# Fitting a Minibinder to an AraC Family Regulator

The target was an AraC family transcriptional regulator from Oscillospiraceae, possibly a single domain of it.

Target sequence: MAKFEVRLDCRQALRLHGLWARSNDKSVARDIPRLTARYHQITGTGADTALPFFILSRNFEEKTRYFELFIGSVTENAKLEPLLLPEGQYGRIAVAPKLGFLWGPAIGGAKRWFYTKWLPGSGFQAVNLEYEYHTEKSLGKSPEIELFFAIRR

Starting minibinder, 69 residues: MYFLDFENDEEFEEVEKAADRVAEYIKNNDVEELREFLSSLDDETREALLRFFAQYGELKKLKEVLEKQ

The predicted pose of the binder on its target:
Amino acid sequence: MAKFEVRLDCRQALRLHGLWARSNDKSVARDIPRLTARYHQITGTGADTALPFFILSRNFEEKTRYFELFIGSVTENAKLEPLLLPEGQYGRIAVAPKLGFLWGPAIGGAKRWFYTKWLPGSGFQAVNLEYEYHTEKSLGKSPEIELFFAIRR
Amino acid sequence: MYFLDFENDEEFEEVEKAADRVAEYIKNNDVEELREFLSSLDDETREALLRFFAQYGELKKLKEVLEKQ
């Protein structure tokens, strides 16, 4: 039985506004909270007022393990930088935190499962873009986020 | 083309098991067990575990439990 259900979804382009950083596997654990804090400082928002909130990674380079990290939302702000989230096909997975609070291993595990178990043999190729989609549900009593993975045939 | 922290499944699973145990100790307020377990990990595994907790602001919760005494 599959560990997760992958839902296939064709998405229209979506304009986001946020902050960019160059990141990698060693620094991402610091880059995400740093960019998130900066985002809230710029926008005057908190976790519950900046929803839906996107944590996006793209253009991963295998040799260096660097990628482009983006954190933001749909709300325009002159001090934020744009991202056009591309139209296209996405695989999406719902993820709950371990023991109701521990997100890191839950999200990391779901991403690893997608790329190493589901994607091989699926008939799809990854398009080097993925994001976390945080909503009010993510902050509720039964917390859940969605992971989106850009794919193509 | 993977956004993954670990080279292979075995490395990830080792750190995931450690994180699960730490989470249980946190939930049960088992401070001495938590402290002893963290001390027993090799440096590489402990650093990877702590990165899991840091990424979503969960390191603060871990620190709070360890400081309760």
């Amino acid at each position: 039985m599959a560990k997760f259900e992958v839902r296939l979804d064709c998405r229209q382009a979506l304009r986001l506004h946020g902050l960019w950083a160059r990141s990698n596997d060693k620094s991402v654990a610091r880059d995400i909270p740093r960019l998130t804090a900066r985002y809230h400082q710029i926008t005057g928002t908190g976790a519950d007022t900046a929803l839906p909130f996107f944590i996006l990674s793209r253009n991963f380079e295998e040799k260096t393990r660097y990628f482009e990290l983006f954190i933001g939302s749909v709300t325009e702000n002159a001090k934020l930088e744009p991202l056009l989230l591309p139209e296209g096909q996405y695989g999406r997975i719902a993820v709950a935190p371990k023991l109701g609070f521990l997100w890191g291993p839950a999200i990391g595990g779901a991403k690893r499962w997608f790329y190493t178990k589901w994607l091989p043999g699926s008939g799809f190729q990854a398009v080097n873009l993925e994001y976390e989609y945080h909503t009010e549900k993510s902050l509720g009593k039964s917390p859940e986020i969605e992971l989106f993975f850009a794919i193509r045939r | 083309m993977y956004f993954l922290d670990f080279e292979n499944d075995e490395e990830f699973e080792e750190v995931e098991k450690a994180a699960d145990r730490v989470a249980e100790y946190i939930k049960n307020n088992d401070v001495e067990e938590l402290r002893e377990f963290l001390s027993s990990l090799d440096d590489e595994t402990r650093e990877a575990l702590l990165r899991f907790f840091a990424q979503y602001g969960e390191l603060k919760k871990l620190k709070e439990v360890l400081e309760k005494q």

The site centered on target residues K98 to R112, a loop and helix with a largely nonpolar stretch from F101 to P105. Binder helices 1, 3 and 4 gathered around this stretch, and helix 3 also reached target A29 and I32. The binder's N-terminal loop extended toward an aromatic patch formed by target F60, F67 and Y115.

All structures and effects on binding described here came from prediction, so they are plausible estimates rather than measurements. Each design was built on the best one so far, called the reference, and its mutations were kept only if it improved on that reference.

## The N-terminal loop and the aromatic patch

Design 1 combined Y2H and F3L. Binder Y2 had rested on target Y115 and hydrogen-bonded to its backbone, while F3 lay among target residues including F60, F67, Y115 and E130. Predicted affinity fell sharply, and the binder could not be placed reliably. The smaller side chains may have covered the patch too poorly, though neither was tested alone.

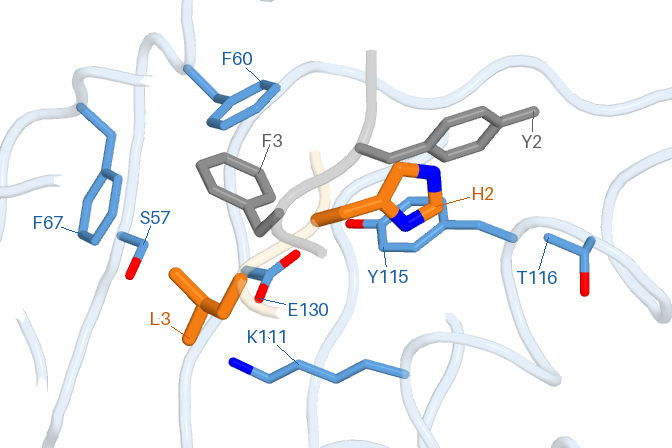
Y2H and F3L near target F60, F67, Y115 and E130, with old side chains in gray, new ones in orange and target residues in blue. Here and below, any dashes link polar atoms that lie close in one sampled model; the text counts only contacts that most of the models share.

## The helices around target P105 and A29

Design 2 introduced D20Y and R51K. In helix 1, D20 had formed a salt bridge with target K98; in helix 3, R51 had touched target A29, close to the like charge of K26. The pair was computed to be unfavorable. Y20 met target K98 and P105, but K51 only grazed target D25, and binder E16 also lost its salt bridge to K98. The new packing apparently did not offset the losses.

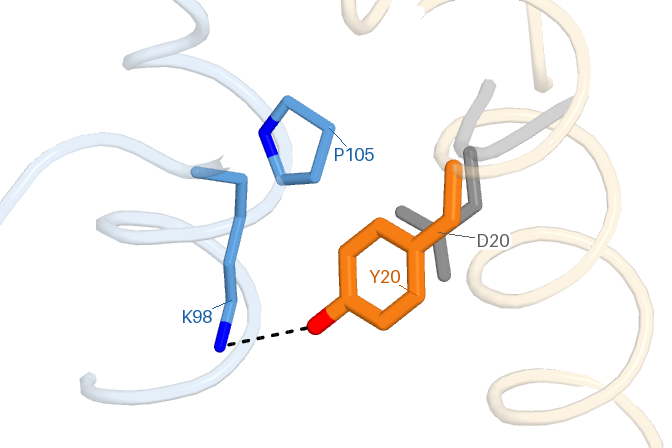
D20Y beside target K98 and P105.

Design 3 carried A54I and Y56F. Binder A54 had brushed target A29 and P33, while Y56, in the loop after helix 3, lay against target W103, G104 and I107 and hydrogen-bonded to E132. The change was computed to be strongly unfavorable, leaving no dependable model of the complex. Phenylalanine lacks the hydroxyl for that bond, and isoleucine may have crowded its surroundings; either could have been responsible.

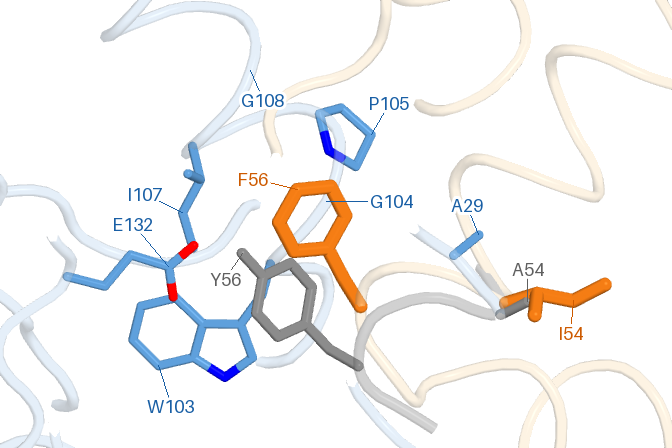
A54I and Y56F laid onto the earlier design's pose, with target A29, W103, I107 and E132.

Design 4 changed helix 3 with F52H and Q55S. F52 had covered target G104 and P105, and Q55 had reached target A29 and I32. Predicted affinity fell. H52 retained only P105, S55 scarcely reached A29, and binder A19 and R51 also lost packing. Smaller polar side chains probably matched these nonpolar surfaces less well.

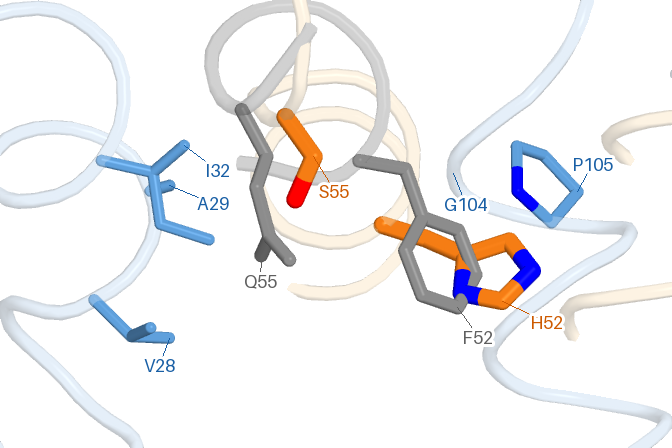
F52H and Q55S with target A29, I32, G104 and P105.

Design 5, still built on the starting sequence, paired D20Y with Q55A, replacing the aspartate bridged to target K98 and the glutamine on target A29 and I32. Predicted affinity rose greatly, and this became the reference. Y20 spread across target K98, L99, L102 and P105, while A55 kept the contact with A29. The binder also shifted, moving its F3 from target S57, R58 and F60 to G104 and G108.

A broad ring plausibly suited the leucines and proline beneath it, and alanine may have allowed room for the shift. D20Y had also appeared in design 2, however, so the gain could be assigned only to the combination.

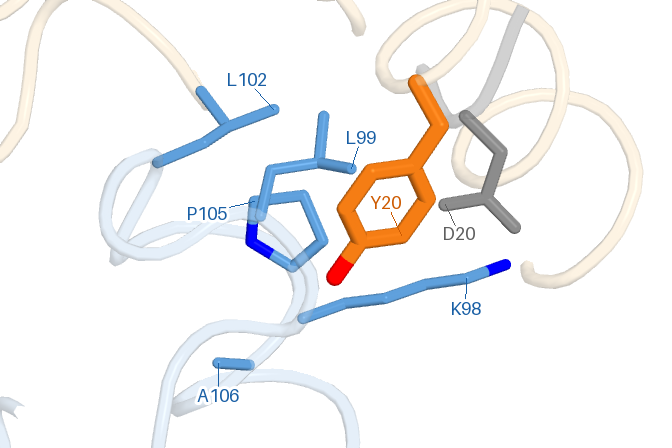
D20Y with target K98, L99, L102 and P105.

## The target's 98–105 segment and its flanks

Design 6 joined M1H to the reversion Y20D. Binder M1 had lightly touched target F60, K111 and Y115, and Y20 had spanned target K98, L99, L102 and P105. The result was a large fall in predicted affinity. H1 met target F60 and made a backbone hydrogen bond to E130, while D20 recovered the K98 salt bridge but gave up the other contacts. Exposed ion pairs compete with water and may have been a poor exchange for nonpolar burial.

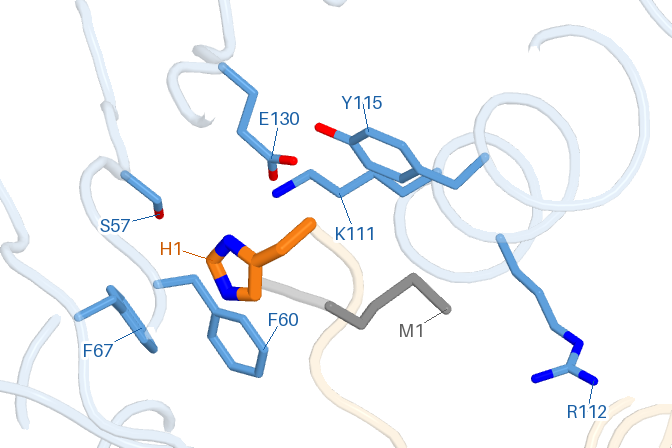
M1H near target F60, K111, Y115 and E130.

In design 7 the mutations were E13Y and E58L. E13, in helix 1, had only skimmed the target's M1, whereas E58, in helix 4, had hydrogen-bonded to the backbone of target L102 and W103. Together they were computed to be highly unfavorable, and the binding geometry became uncertain. A leucine side chain cannot accept those bonds, which offered one explanation, although Y13 could also have contributed.

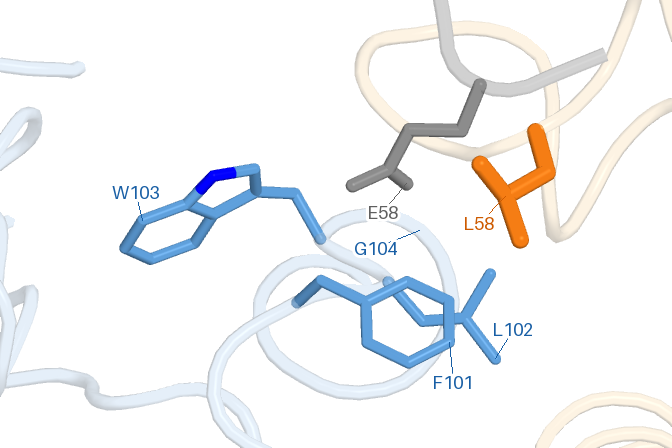
E58L laid onto the earlier design's pose, beside target F101, L102, W103 and G104.

Design 8 made Y20R and F52L. Both binder rings had touched target P105, with Y20 also on K98, L99 and L102, and F52 on G104. Predicted affinity dropped steeply, and no trustworthy placement emerged. Removing both rings may have left the proline poorly covered, and arginine would have brought positive charge near target K98.

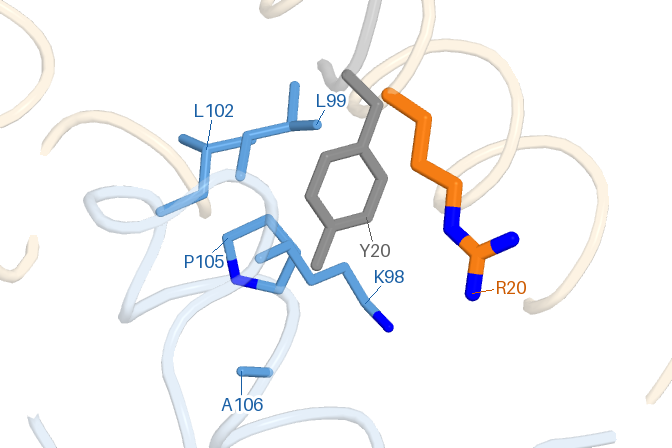
Y20R with target K98, L99, L102 and P105.

Design 9 tested Y2H with F53I, at positions that had contacted target Y115 and L102, respectively. This pair was computed to be strongly unfavorable. H2 moved to target D25, V28 and F67; I53 stayed on L102, but neighboring binder F52 lost target G104. A displaced loop or altered helix packing might have mattered, but the contacts did not clearly explain so large a loss.

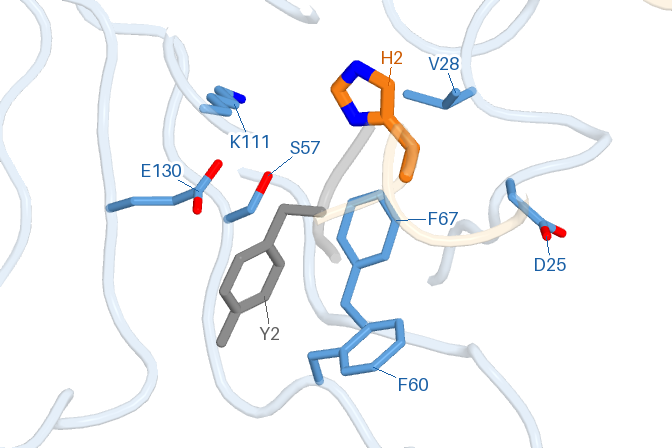
Y2H near target D25, V28, F60 and F67.

Design 10 replaced two tyrosines through Y20I and Y56M. The first had lain across target K98, L99, L102 and P105, and the second against target W103, G104, I107 and E132. Predicted affinity fell far below the reference. I20 made only glancing contact with the leucines, and M56 kept W103 alone, without the E132 hydrogen bond. Hydrophobicity seemed insufficient without tyrosine's shape and reach.

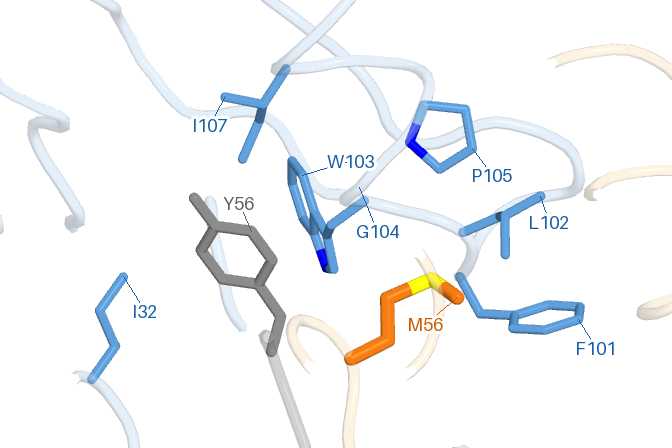
Y56M with target W103, G104, P105 and I107.

Design 11 contained A19P and E58R. Binder A19 had sat at the edge of target L102 and P105, and E58 had bonded to the backbone of L102 and W103. The computed effect was very unfavorable, with no reliable bound arrangement. Proline could have distorted helix 1, and arginine could not have replaced glutamate as a hydrogen bond acceptor.

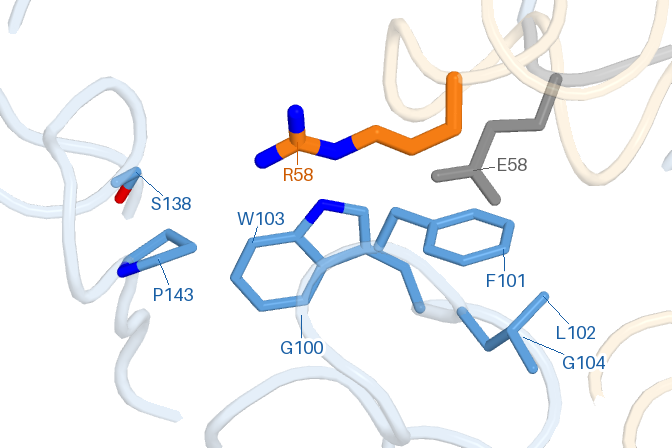
E58R beside target F101, L102 and W103.

Design 12 combined Y20L, at the ring covering target K98, L99, L102 and P105, with R51E, at the arginine on target A29. Predicted affinity fell markedly. L20 held K98 and L99 but missed L102 and P105, and E51 formed no salt bridge despite the nearby target K26. Both shorter side chains probably sacrificed useful packing.

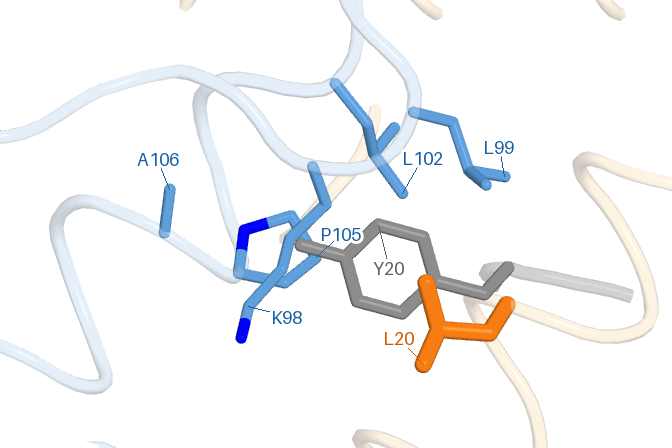
Y20L with target K98, L99, L102 and P105.

## The N-terminal loop from target R65 to Y115

Design 13 introduced D5Y and I26V. Binder D5 had formed a salt bridge with target R65 while pressing against the like-charged D25; I26, in helix 1, had no steady target contact in the reference. Predicted affinity rose, and both mutations joined D20Y and Q55A in a new reference. Y5 lay against D25 and R65, V26 remained off the interface, and binder K61 loosened from target F101. Tyrosine plausibly relieved repulsion while preserving packing, although an indirect contribution from V26 could not be excluded.

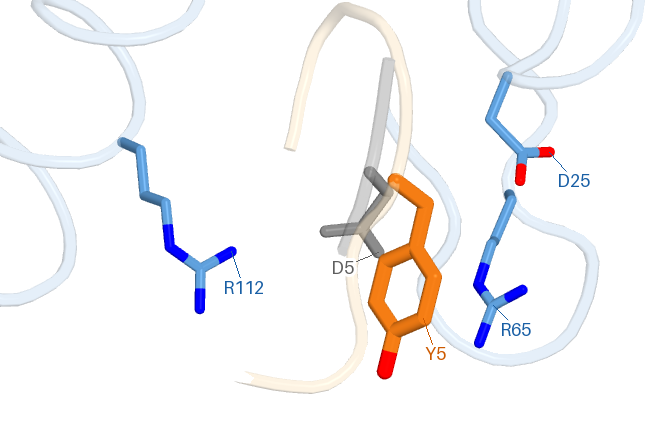
D5Y with target D25, R65 and R112.

Design 14 made M1Q and K61L. In the new reference, binder M1 rested on target R112 and Y115, and K61, in helix 4, just reached target F101. The mutations were computed to be strongly unfavorable. L61 settled onto F101, while Q1 moved to target F60 and F67 and made a backbone hydrogen bond to E130. Binder Y2, which occupied that patch in the reference, lost target S57, R58 and its bond to the N59 backbone, suggesting that Q1 had disturbed it.

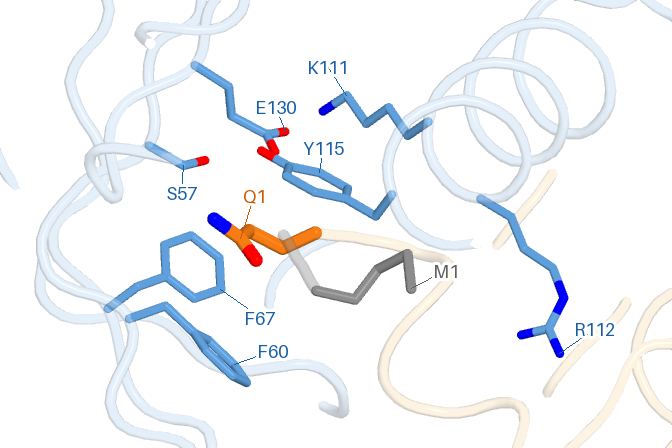
M1Q near target F60, F67, R112, Y115 and E130.

Design 15 paired M1Q with A19S, replacing the methionine on target R112 and Y115 and the alanine bordering target L102 and P105. Predicted affinity again fell sharply. S19 remained as peripheral as alanine had been, but Q1 turned to target F60 and E130, and binder Y2 lost the same contacts as before. The repetition pointed toward M1Q without isolating it.

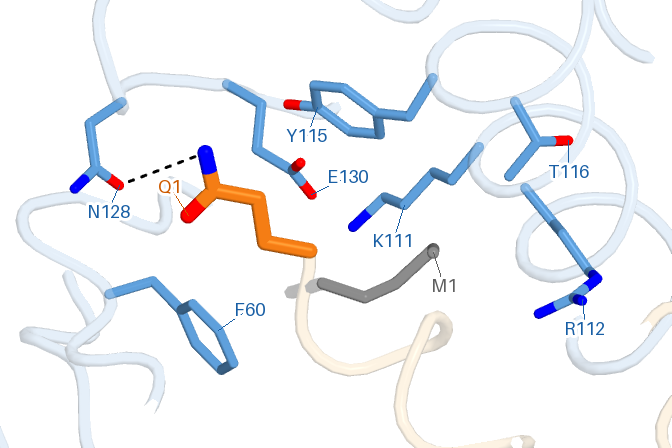
M1Q with target F60, R112, Y115 and E130.

Design 16 combined M1Q and Y2H. Binder M1 had leaned on target R112 and Y115, while Y2 nestled among target S57, R58, F60, F67, N128 and E130, with hydrogen bonds to N59, F60, K111 and N128. The pair was computed to be highly unfavorable. Q1 touched F60 and Y115, and H2 stayed in the patch without those bonds. Binder F3 also left target G104 and G108, so the loop as a whole was probably less well seated.

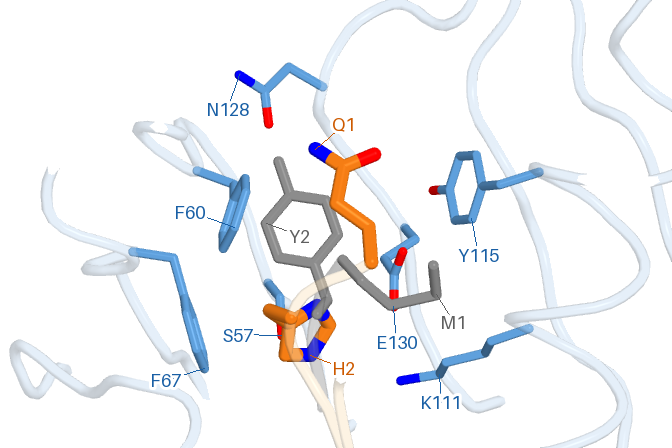
M1Q and Y2H among target S57, F60, F67, Y115, N128 and E130.

## The whole interface

Design 13 was the best overall, carrying D5Y, D20Y, I26V and Q55A. Its predicted affinity was far above that of the starting binder, and its interface was modelled with confidence.

Final sequence: MYFLYFENDEEFEEVEKAAYRVAEYVKNNDVEELREFLSSLDDETREALLRFFAAYGELKKLKEVLEKQ

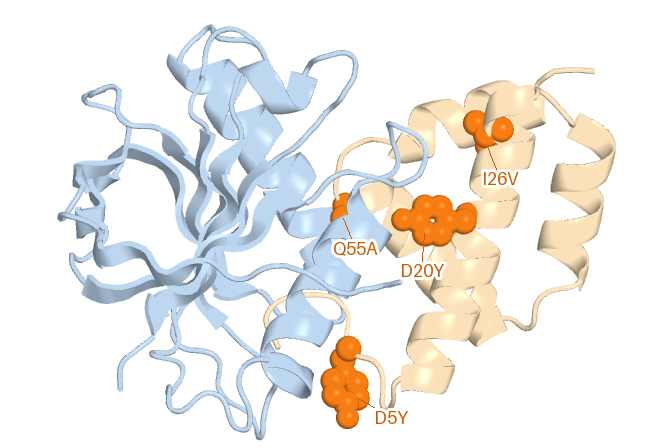
The final complex, with the target in pale blue, the binder in pale orange and the side chains changed by D5Y, D20Y, I26V and Q55A as orange spheres.

Because mutations came in pairs, the preferences at single positions remained inferences. The predictions favored aromatic coverage of the target's nonpolar segment, with binder Y20 across L99, L102 and P105, F52 on G104 and P105, and F53 on L102. They also favored specific polar partners beside it: binder Y56 for target E132, and binder E58 for the backbone of L102 and W103. Near target A29, the preferred binder combination was arginine at 51 and alanine at 55.

In the binder's N-terminal loop, the predictions favored methionine at 1, a hydrogen-bonding tyrosine at 2, phenylalanine at 3 and an uncharged tyrosine at 5, beside target D25. They disfavored designs that exchanged interface rings for smaller or aliphatic side chains, put a polar residue at position 1 or proline within helix 1, or removed the carboxylate at 58.